A lone tryptophan sits among helices rich in glutamate on the target, a four-helix bundle copper-binding protein from Haloarcula. The binder is a nanobody. All structures and changes in binding described here come from computation, and none has been checked by measurement.

Target: MSQPLTDAAHLSERERECLELCRHAVEVCEWCADECAGLDGMTECVRHCRDVTDVASLHCKLLARGSAHREALAGLCATVCRQCAEECRQHDHDHCRACAEVLSECAEACESMVK

Starting nanobody: QVQLVESGGGLVQAGGSLRLSCAASGSVRGLKRSGWYRQAPGKERELVAAITTGGSTEYADSVKGRFTISRDNAKNTVYLQMNSLKPEDTAVYYCNFGYTLRLVVTEGSVGYWGKGTPVTVSS

In silico complex, binder last:
């Protein structure tokens, strides 16, 4: 029997939290981008959400295999999460505000891995 | 676009039990955190218990060992089993669903609140 990745013994508590938050960030950004597709003036929000899903997905992969590059990527992941959160905060939609909150949590976790 | 339906409250004698239920419907995608808060007259709303879709839980110290929170992810429904009830548990109980995974809920956090279900525990 295998354990879920977030329970795997090779991940520190900090790494498990970051992995869980990055997975959630991908889910929420995909949802947010989908909701934005039918709304005017949301092109920039969608672009930022796409960047988050790409970078956070890669971060999950690097964490899972203990890549030597995981800390450098955590820095980029924090940056794209914070930029997307800032963009989402400019819009008064539930999906944008929720995305901003989730991405702020994710960014904090990613920042803790760099410092 | 999310609707919350609470049930299970009422009047019960001290030492009794109640089970609260709160079902979320509508645009429920991404609602990973849920929980129960309560507000007694003249007091601020306080956390009672919270649970994530992954099963992580938190309880207020005053209810630990007496209350159990659970969640049916397929039904998007959260439950609070309240045992060994005390008069001090008398309050209006509100369910909450939200998007963040951390259990801290701030005033500005995005989420949905139930209308509240009164619980009265008589001596």
């Amino acid at each position: 029997m295998s354990q879920p990745l977030t329970d795997a013994a090779h991940l520190s508590e900090r790494e498990r939290e970051c992995l869980e938050l990055c997975r959630h960030a991908v889910e929420v950004c995909e949802w947010c981008a989908d909701e934005c597709a039918g709304l005017d003036g949301m092109t920039e929000c969608v672009r930022h959400c796409r960047d988050v899903t790409d970078v956070a997905s890669l971060h999950c992969k690097l964490l899972a295999r203990g890549s030597a590059h995981r800390e450098a990527l955590a820095g980029l992941c924090a940056t794209v999460c914070r930029q997307c959160a800032e963009e989402c905060r400019q819009h008064d939609h539930d999906h944008c505000r929720a995305c901003a909150e989730v991405l702020s949590e994710c960014a904090e976790a990613c920042e803790s891995m760099v410092k | 676009q999310v609707q919350l339906v609470e049930s299970g409250g009422g009047l019960v004698q001290a030492g009794g039990s109640l089970r609260l239920s709160c079902a979320a419907s509508g645009s429920v995608r991404g609602l990973k955190r849920s929980g129960w808060y309560r507000q007694a007259p003249g007091k601020e709303r306080e956390l009672v218990a919270a649970i994530t879709t992954g099963g992580s839980t938190e309880y207020a110290d005053s209810v630990k060992g007496r209350f159990t929170i659970s969640r049916d992810n397929a039904k998007n429904t959260v439950y609070l089993q309240m045992n060994s009830l005390k008069p001090e548990d008398t309050a209006v109980y509100y369910c909450n669903f939200g998007y963040t995974l951390r259990l801290v809920v701030t005033e500005g956090s995005v989420g949905y609140w139930g209308k509240g279900t009164p619980v009265t525990v008589s001596s």

Residues are numbered sequentially along each chain, not by an antibody scheme. Each step makes one or more swaps in the parent, the best nanobody so far, and is compared with it.

Is binding predicted to be lost with L101R?

Result: Yes, predicted binding declines. In CDR3, the binder's Leu101 packs against the target's Glu20, Leu21 and His24, while its backbone hydrogen-bonds to target Glu105. The arginine variant has no reliable pose, so its contacts are unknown. Despite the nearby acids, this spot may prefer a nonpolar side chain. Leucine stays.

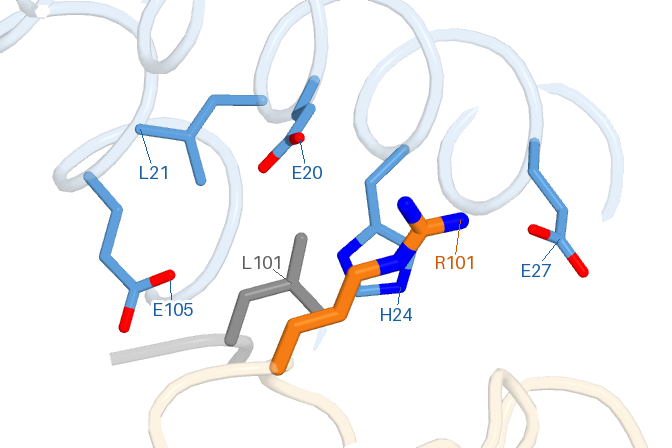
L101R, with the old side chain in gray, the new one in orange, and target Glu20, Leu21, His24 and Glu105 in blue. The close-ups each come from a single predicted structure, whose polar contacts are dashed; the description keeps to bonds found in a majority of the models.

Is G30S+R102K expected to make the binder less effective?

Result: No, it is predicted to be about equally effective. The binder's Gly30, in CDR1, only grazes target His24. Its Arg102, in CDR3, packs and backbone-bonds with target Glu105 and forms a salt bridge to Glu108. Lysine keeps the positive charge, but the variant's placement is too uncertain to say which contacts survive. Neither swap is kept.

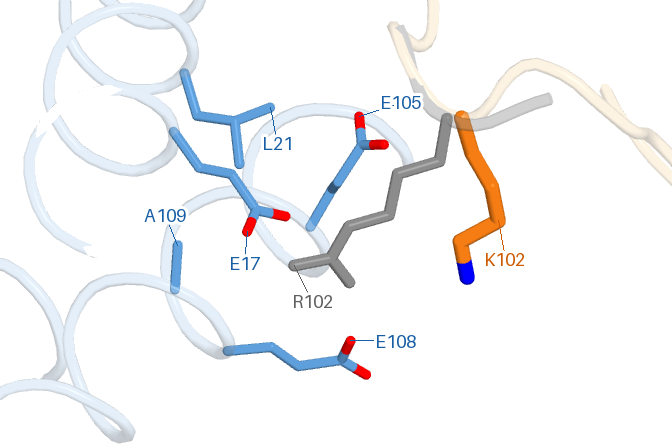
R102K, with target Glu17, Leu21, Glu105 and Glu108.

Is the L101S variant predicted to bind more tightly than the parent?

Result: No, less tightly in the prediction. Serine is small and polar, and probably cannot replace leucine's packing on target Glu20, Leu21 and His24. That is an inference, since this variant also lacks a dependable pose. The parent is unchanged.

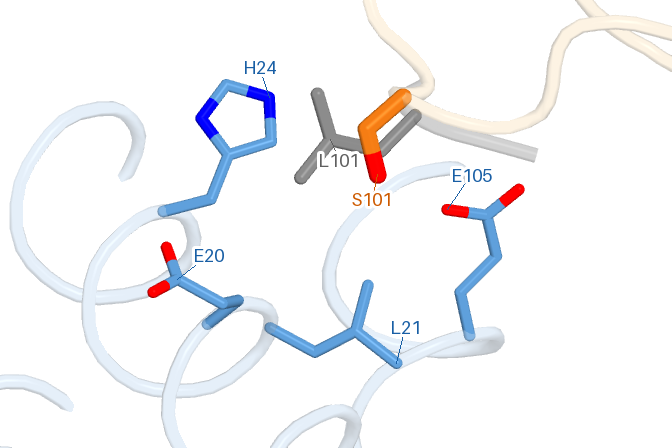
L101S, with target Glu20, Leu21, His24 and Glu105.

Which better describes the S56R variant: a stronger predicted binder than the parent, or a weaker one?

Result: A stronger predicted binder. In CDR2, the binder's Ser56 makes no lasting contact. Arginine is long and positively charged, and it reaches target Glu20 to form a salt bridge, the likely source of the gain. This variant becomes the parent.

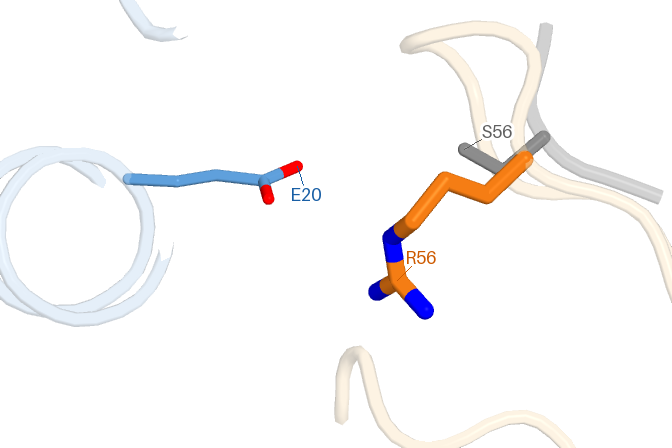
S56R, with target Glu20.

True or false: with G30L+T100G, the binder is no longer expected to bind as well as the parent.

Result: False; predicted binding is now far better. Where the binder's Gly30 merely brushes target His24, Leu30 packs on Glu27, Val28 and Trp31, covering a largely nonpolar patch. In CDR3, Thr100 rests against target Glu101 and Glu105, whereas Gly100 hardly meets them or Val102.

Other contacts shift too. The binder's Arg33 gains a salt bridge to target Glu101, its Val110 stops packing on that glutamate, and its Arg29 leaves target Trp31 and Asp34. Leucine may add packing while glycine makes room, but this step cannot divide the credit. Both swaps are carried forward.

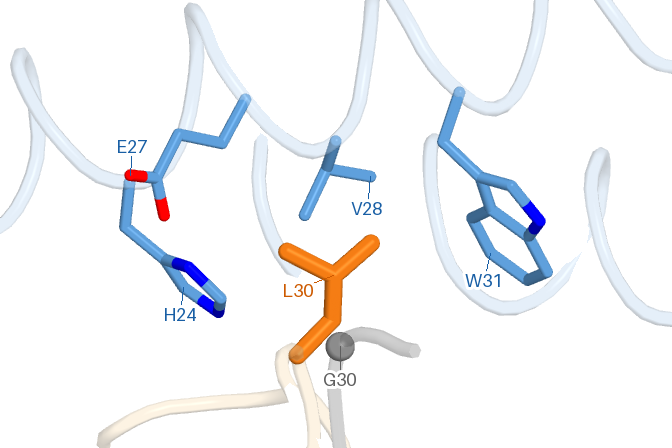
G30L, with target His24, Glu27, Val28 and Trp31.

Can you tell me whether K32Y is predicted to damage the interface?

Result: Yes, predicted binding suffers badly. The binder's Lys32, in CDR1, packs on target His24 and forms a salt bridge with Glu27. Tyrosine keeps the packing but offers Glu27 only a neutral hydrogen bond, which suggests that the charge matters greatly here. Lysine is retained.

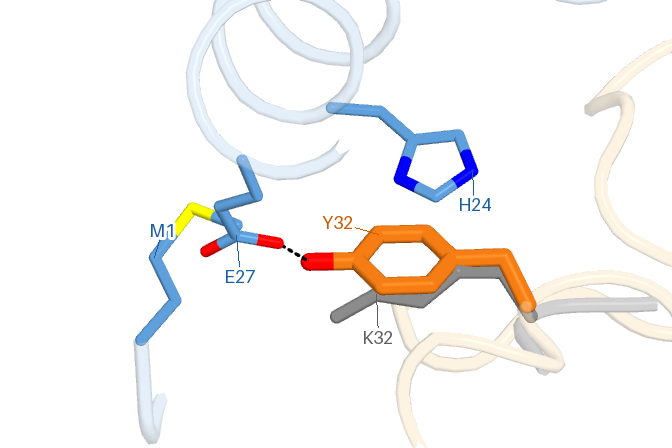
K32Y, with target His24 and Glu27.

Is binding expected to be lost with L101I?

Result: Yes, computed binding declines. Isoleucine packs on the same target residues, Glu20, Leu21 and His24, and keeps the backbone bond to Glu105, so the contacts do not explain the drop. Its branch lies closer to the backbone and may fit less comfortably. Leucine remains, having outdone charged, small and similarly greasy replacements.

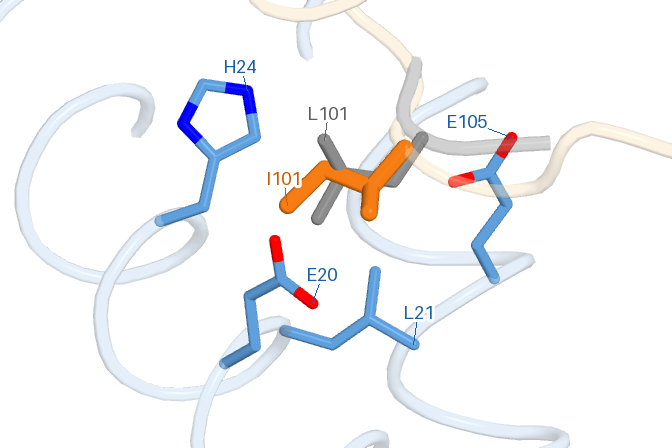
L101I, with target Glu20, Leu21, His24 and Glu105.

Does G100N render the binder less effective in the model?

Result: Yes, it is modelled as less effective. Unlike the binder's Gly100, asparagine packs on target Glu105 and hydrogen-bonds to it. However, the salt bridge from binder Arg33 to target Glu101 disappears. That bridge is also absent with threonine at 100, so a side chain here may obstruct it. Glycine stays.

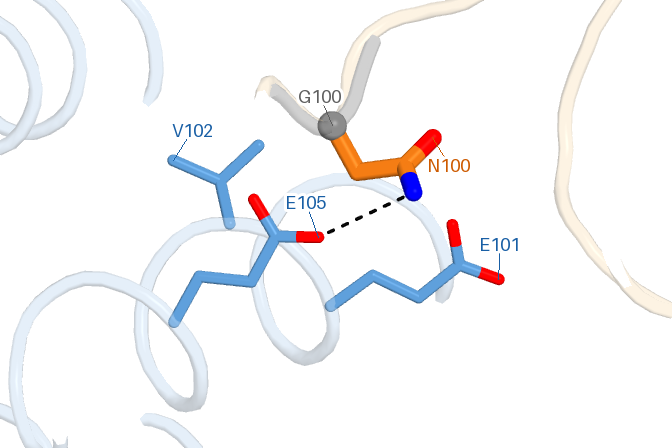
G100N, with target Glu101, Val102 and Glu105.

Should the L30Q variant be expected to bind more tightly than the parent?

Result: No, it is expected to bind less tightly. Glutamine still lies against target Glu27 and Trp31 but loses leucine's contact with Val28. A polar amide is probably a poorer partner for this patch than a branched hydrocarbon. The swap is dropped.

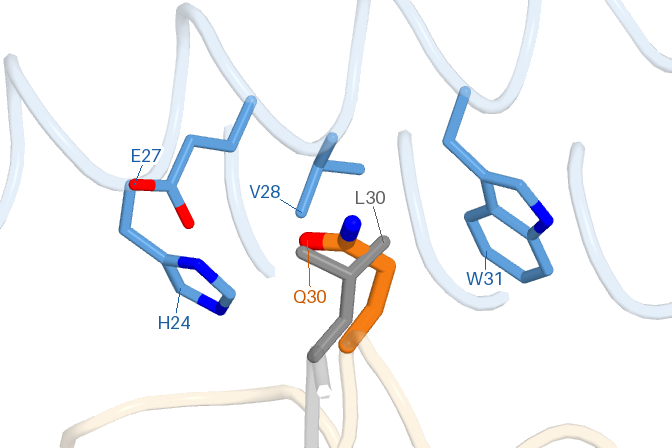
L30Q, with target His24, Glu27, Val28 and Trp31.

Is the S109L variant better described as a stronger or a weaker predicted binder than the parent?

Result: A weaker one, by prediction. The binder's Ser109, in CDR3, hydrogen-bonds to target Glu101, while leucine has no hydroxyl and finds no stable contact. Next door, binder Val110 loses its backbone bond to Glu101 and its packing on target Ala98, and binder Lys32 loses its bridge to target Glu27. A new bridge from binder Arg33 to target Glu105 apparently does not compensate. Serine, which may steady the loop, is kept.

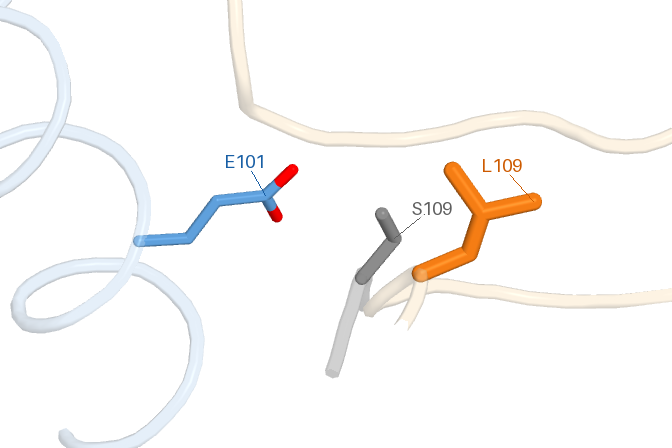
S109L, with target Glu101.

True or false: with G54F, predicted binding falls below that of the parent.

Result: False; it is predicted to bind better now. The binder's Gly54, in CDR2, scarcely reaches target Glu20, whereas phenylalanine packs on both Glu20 and Thr6. Binder Arg56 also gains a salt bridge to target Glu13 and packing on Glu17. The ring may help both by covering surface and by positioning the arginine. This variant is the new parent.

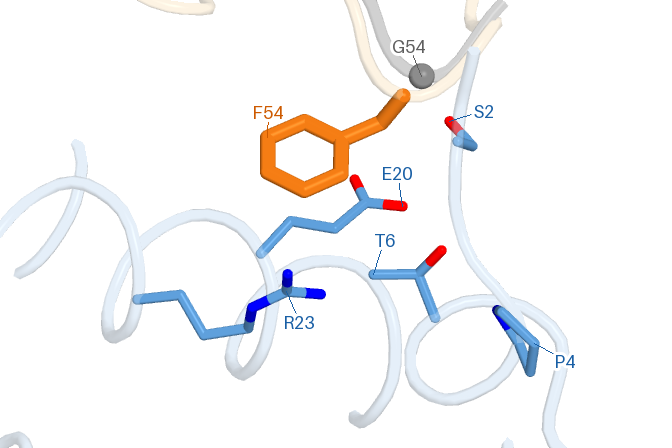
G54F, with target Thr6, Glu20 and Arg23.

Could you say whether F54L harms the modelled interface?

Result: Yes, modelled binding likely suffers. Leucine keeps the packing on target Glu20 but misses Thr6, and binder Arg56 lets go of target Glu13 and Glu17. New salt bridges, from binder Arg33 to target Glu105 and binder Arg102 to target Glu17, do not make up the difference. The larger, flat ring seems to matter, and it stays.

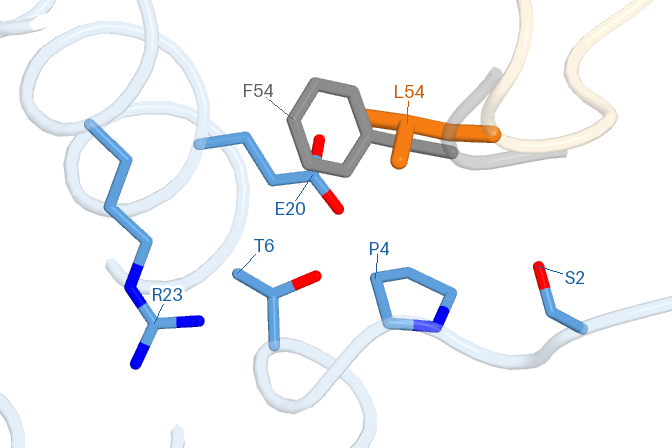
F54L, with target Thr6, Glu20 and Arg23.

Does the prediction show binding lost with F54G+G55H?

Result: Yes, predicted binding declines. The binder's packing on target Thr6 and Glu20 at position 54 goes with the ring, and position 55 makes no persistent contact as either glycine or histidine. Binder Arg56 again loses target Glu13 and Glu17, consistent with phenylalanine supporting it. The histidine's own effect is not isolated, and neither swap is adopted.

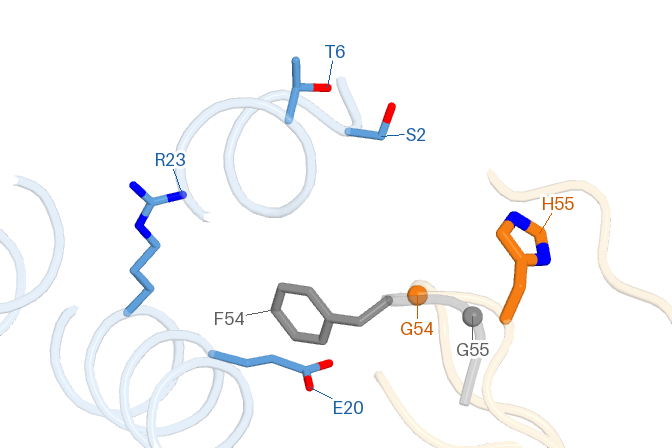
F54G+G55H, with target Thr6, Glu20 and Arg23.

Is R56T+S109R predicted to leave the binder less effective?

Result: Yes, less effective as computed. Threonine at 56 only skims target Glu20, giving up arginine's salt bridges to Glu13 and Glu20 and its packing on Glu17. At 109, arginine replaces serine's hydrogen bond with packing on target Glu101 and bridges to Glu101 and Glu105. Binder Arg102 also gains a bridge to target Glu17. The CDR2 losses may outweigh these gains, though Arg109 is not tested alone. The parent stands.

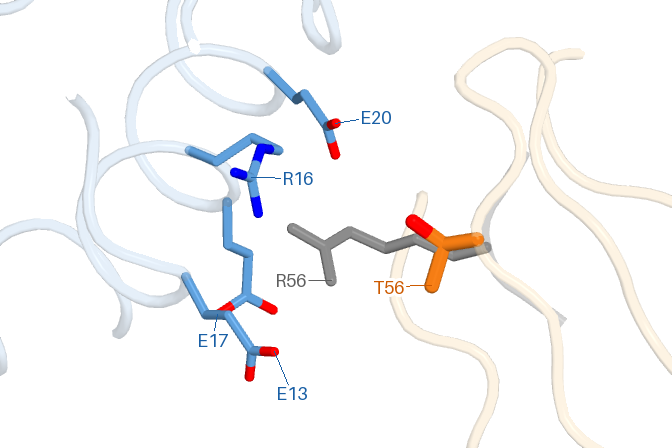
R56T, with target Glu13, Arg16, Glu17 and Glu20.

Is the L30F+Y99F variant modelled as binding more tightly than the parent?

Result: No, far less tightly in the model. Phenylalanine at 30 packs on target Glu27 and Trp31 but loses Val28. In CDR3, Phe99 keeps Tyr99's backbone bond to target His24 and its packing on Trp31 and Ala98. The contacts hardly account for so large a fall. A bulky ring at 30, the missing hydroxyl at 99, or both could be responsible. Both swaps are discarded.

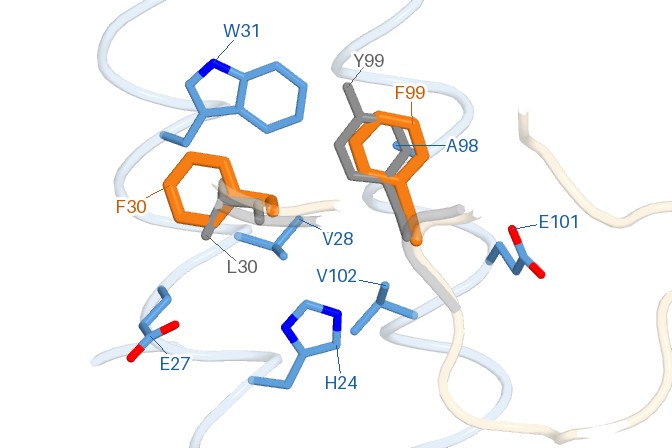
L30F+Y99F, with target His24, Glu27, Val28, Trp31 and Ala98.

Which fits the L30R variant: stronger predicted binding than the parent, or weaker?

Result: Weaker predicted binding. Arginine packs on target Glu27 and Trp31 but forms no salt bridge and, like glutamine and phenylalanine, misses Val28. Leucine's shape and nonpolar character appear to suit this patch best, so it is retained.

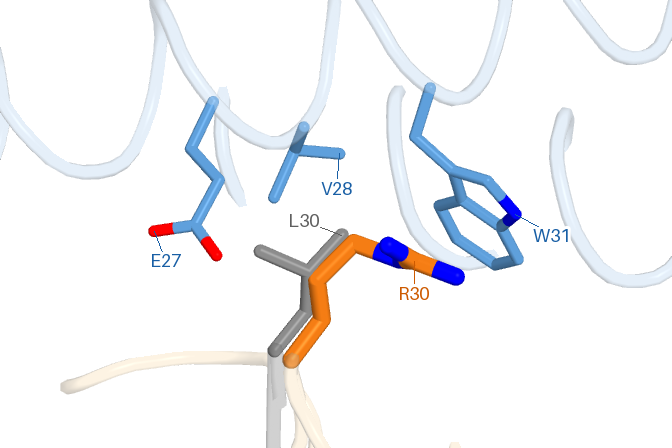
L30R, with target Glu27, Val28 and Trp31.

The best design overall carries G30L+G54F+S56R+T100G. It is predicted to bind far better than the starting nanobody, and its interface is modelled with confidence.

Final nanobody: QVQLVESGGGLVQAGGSLRLSCAASGSVRLLKRSGWYRQAPGKERELVAAITTFGRTEYADSVKGRFTISRDNAKNTVYLQMNSLKPEDTAVYYCNFGYGLRLVVTEGSVGYWGKGTPVTVSS

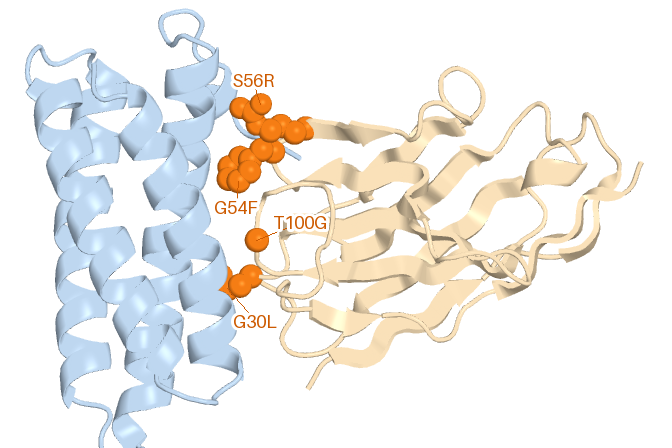
The whole final complex, with the target in pale blue, the binder in pale orange and side chains that differ from the start as orange spheres.

What, then, does this target want from a binder? The predictions favor well-fitted nonpolar side chains at three binder positions: leucine at 30 against target Val28 and Trp31, leucine at 101 against Leu21 and His24, and phenylalanine at 54 against Thr6 and Glu20. Binder Tyr99 adds packing on target Trp31 and Ala98, and binder Val110 on target Arg97 and Ala98.

Around these, the predictions favor positive charges that reach glutamates. Binder Lys32 pairs with target Glu27, and Arg56 with Glu13 and Glu20. Binder Arg33 and Arg102 meet target Glu101 and Glu108 respectively, though neither is tested alone. Glycine is favored at binder position 100, and at 109 a serine that hydrogen-bonds to target Glu101.

The predictions argue against polar or charged side chains at 30 and 101, tyrosine at 32, asparagine at 100, leucine at 109, and phenylalanines at 30 and 99 together. Even nonpolar exchanges at 54 and 101 lower predicted binding, so shape seems to count as much as chemistry, and a new contact may not be worth the ones it displaces.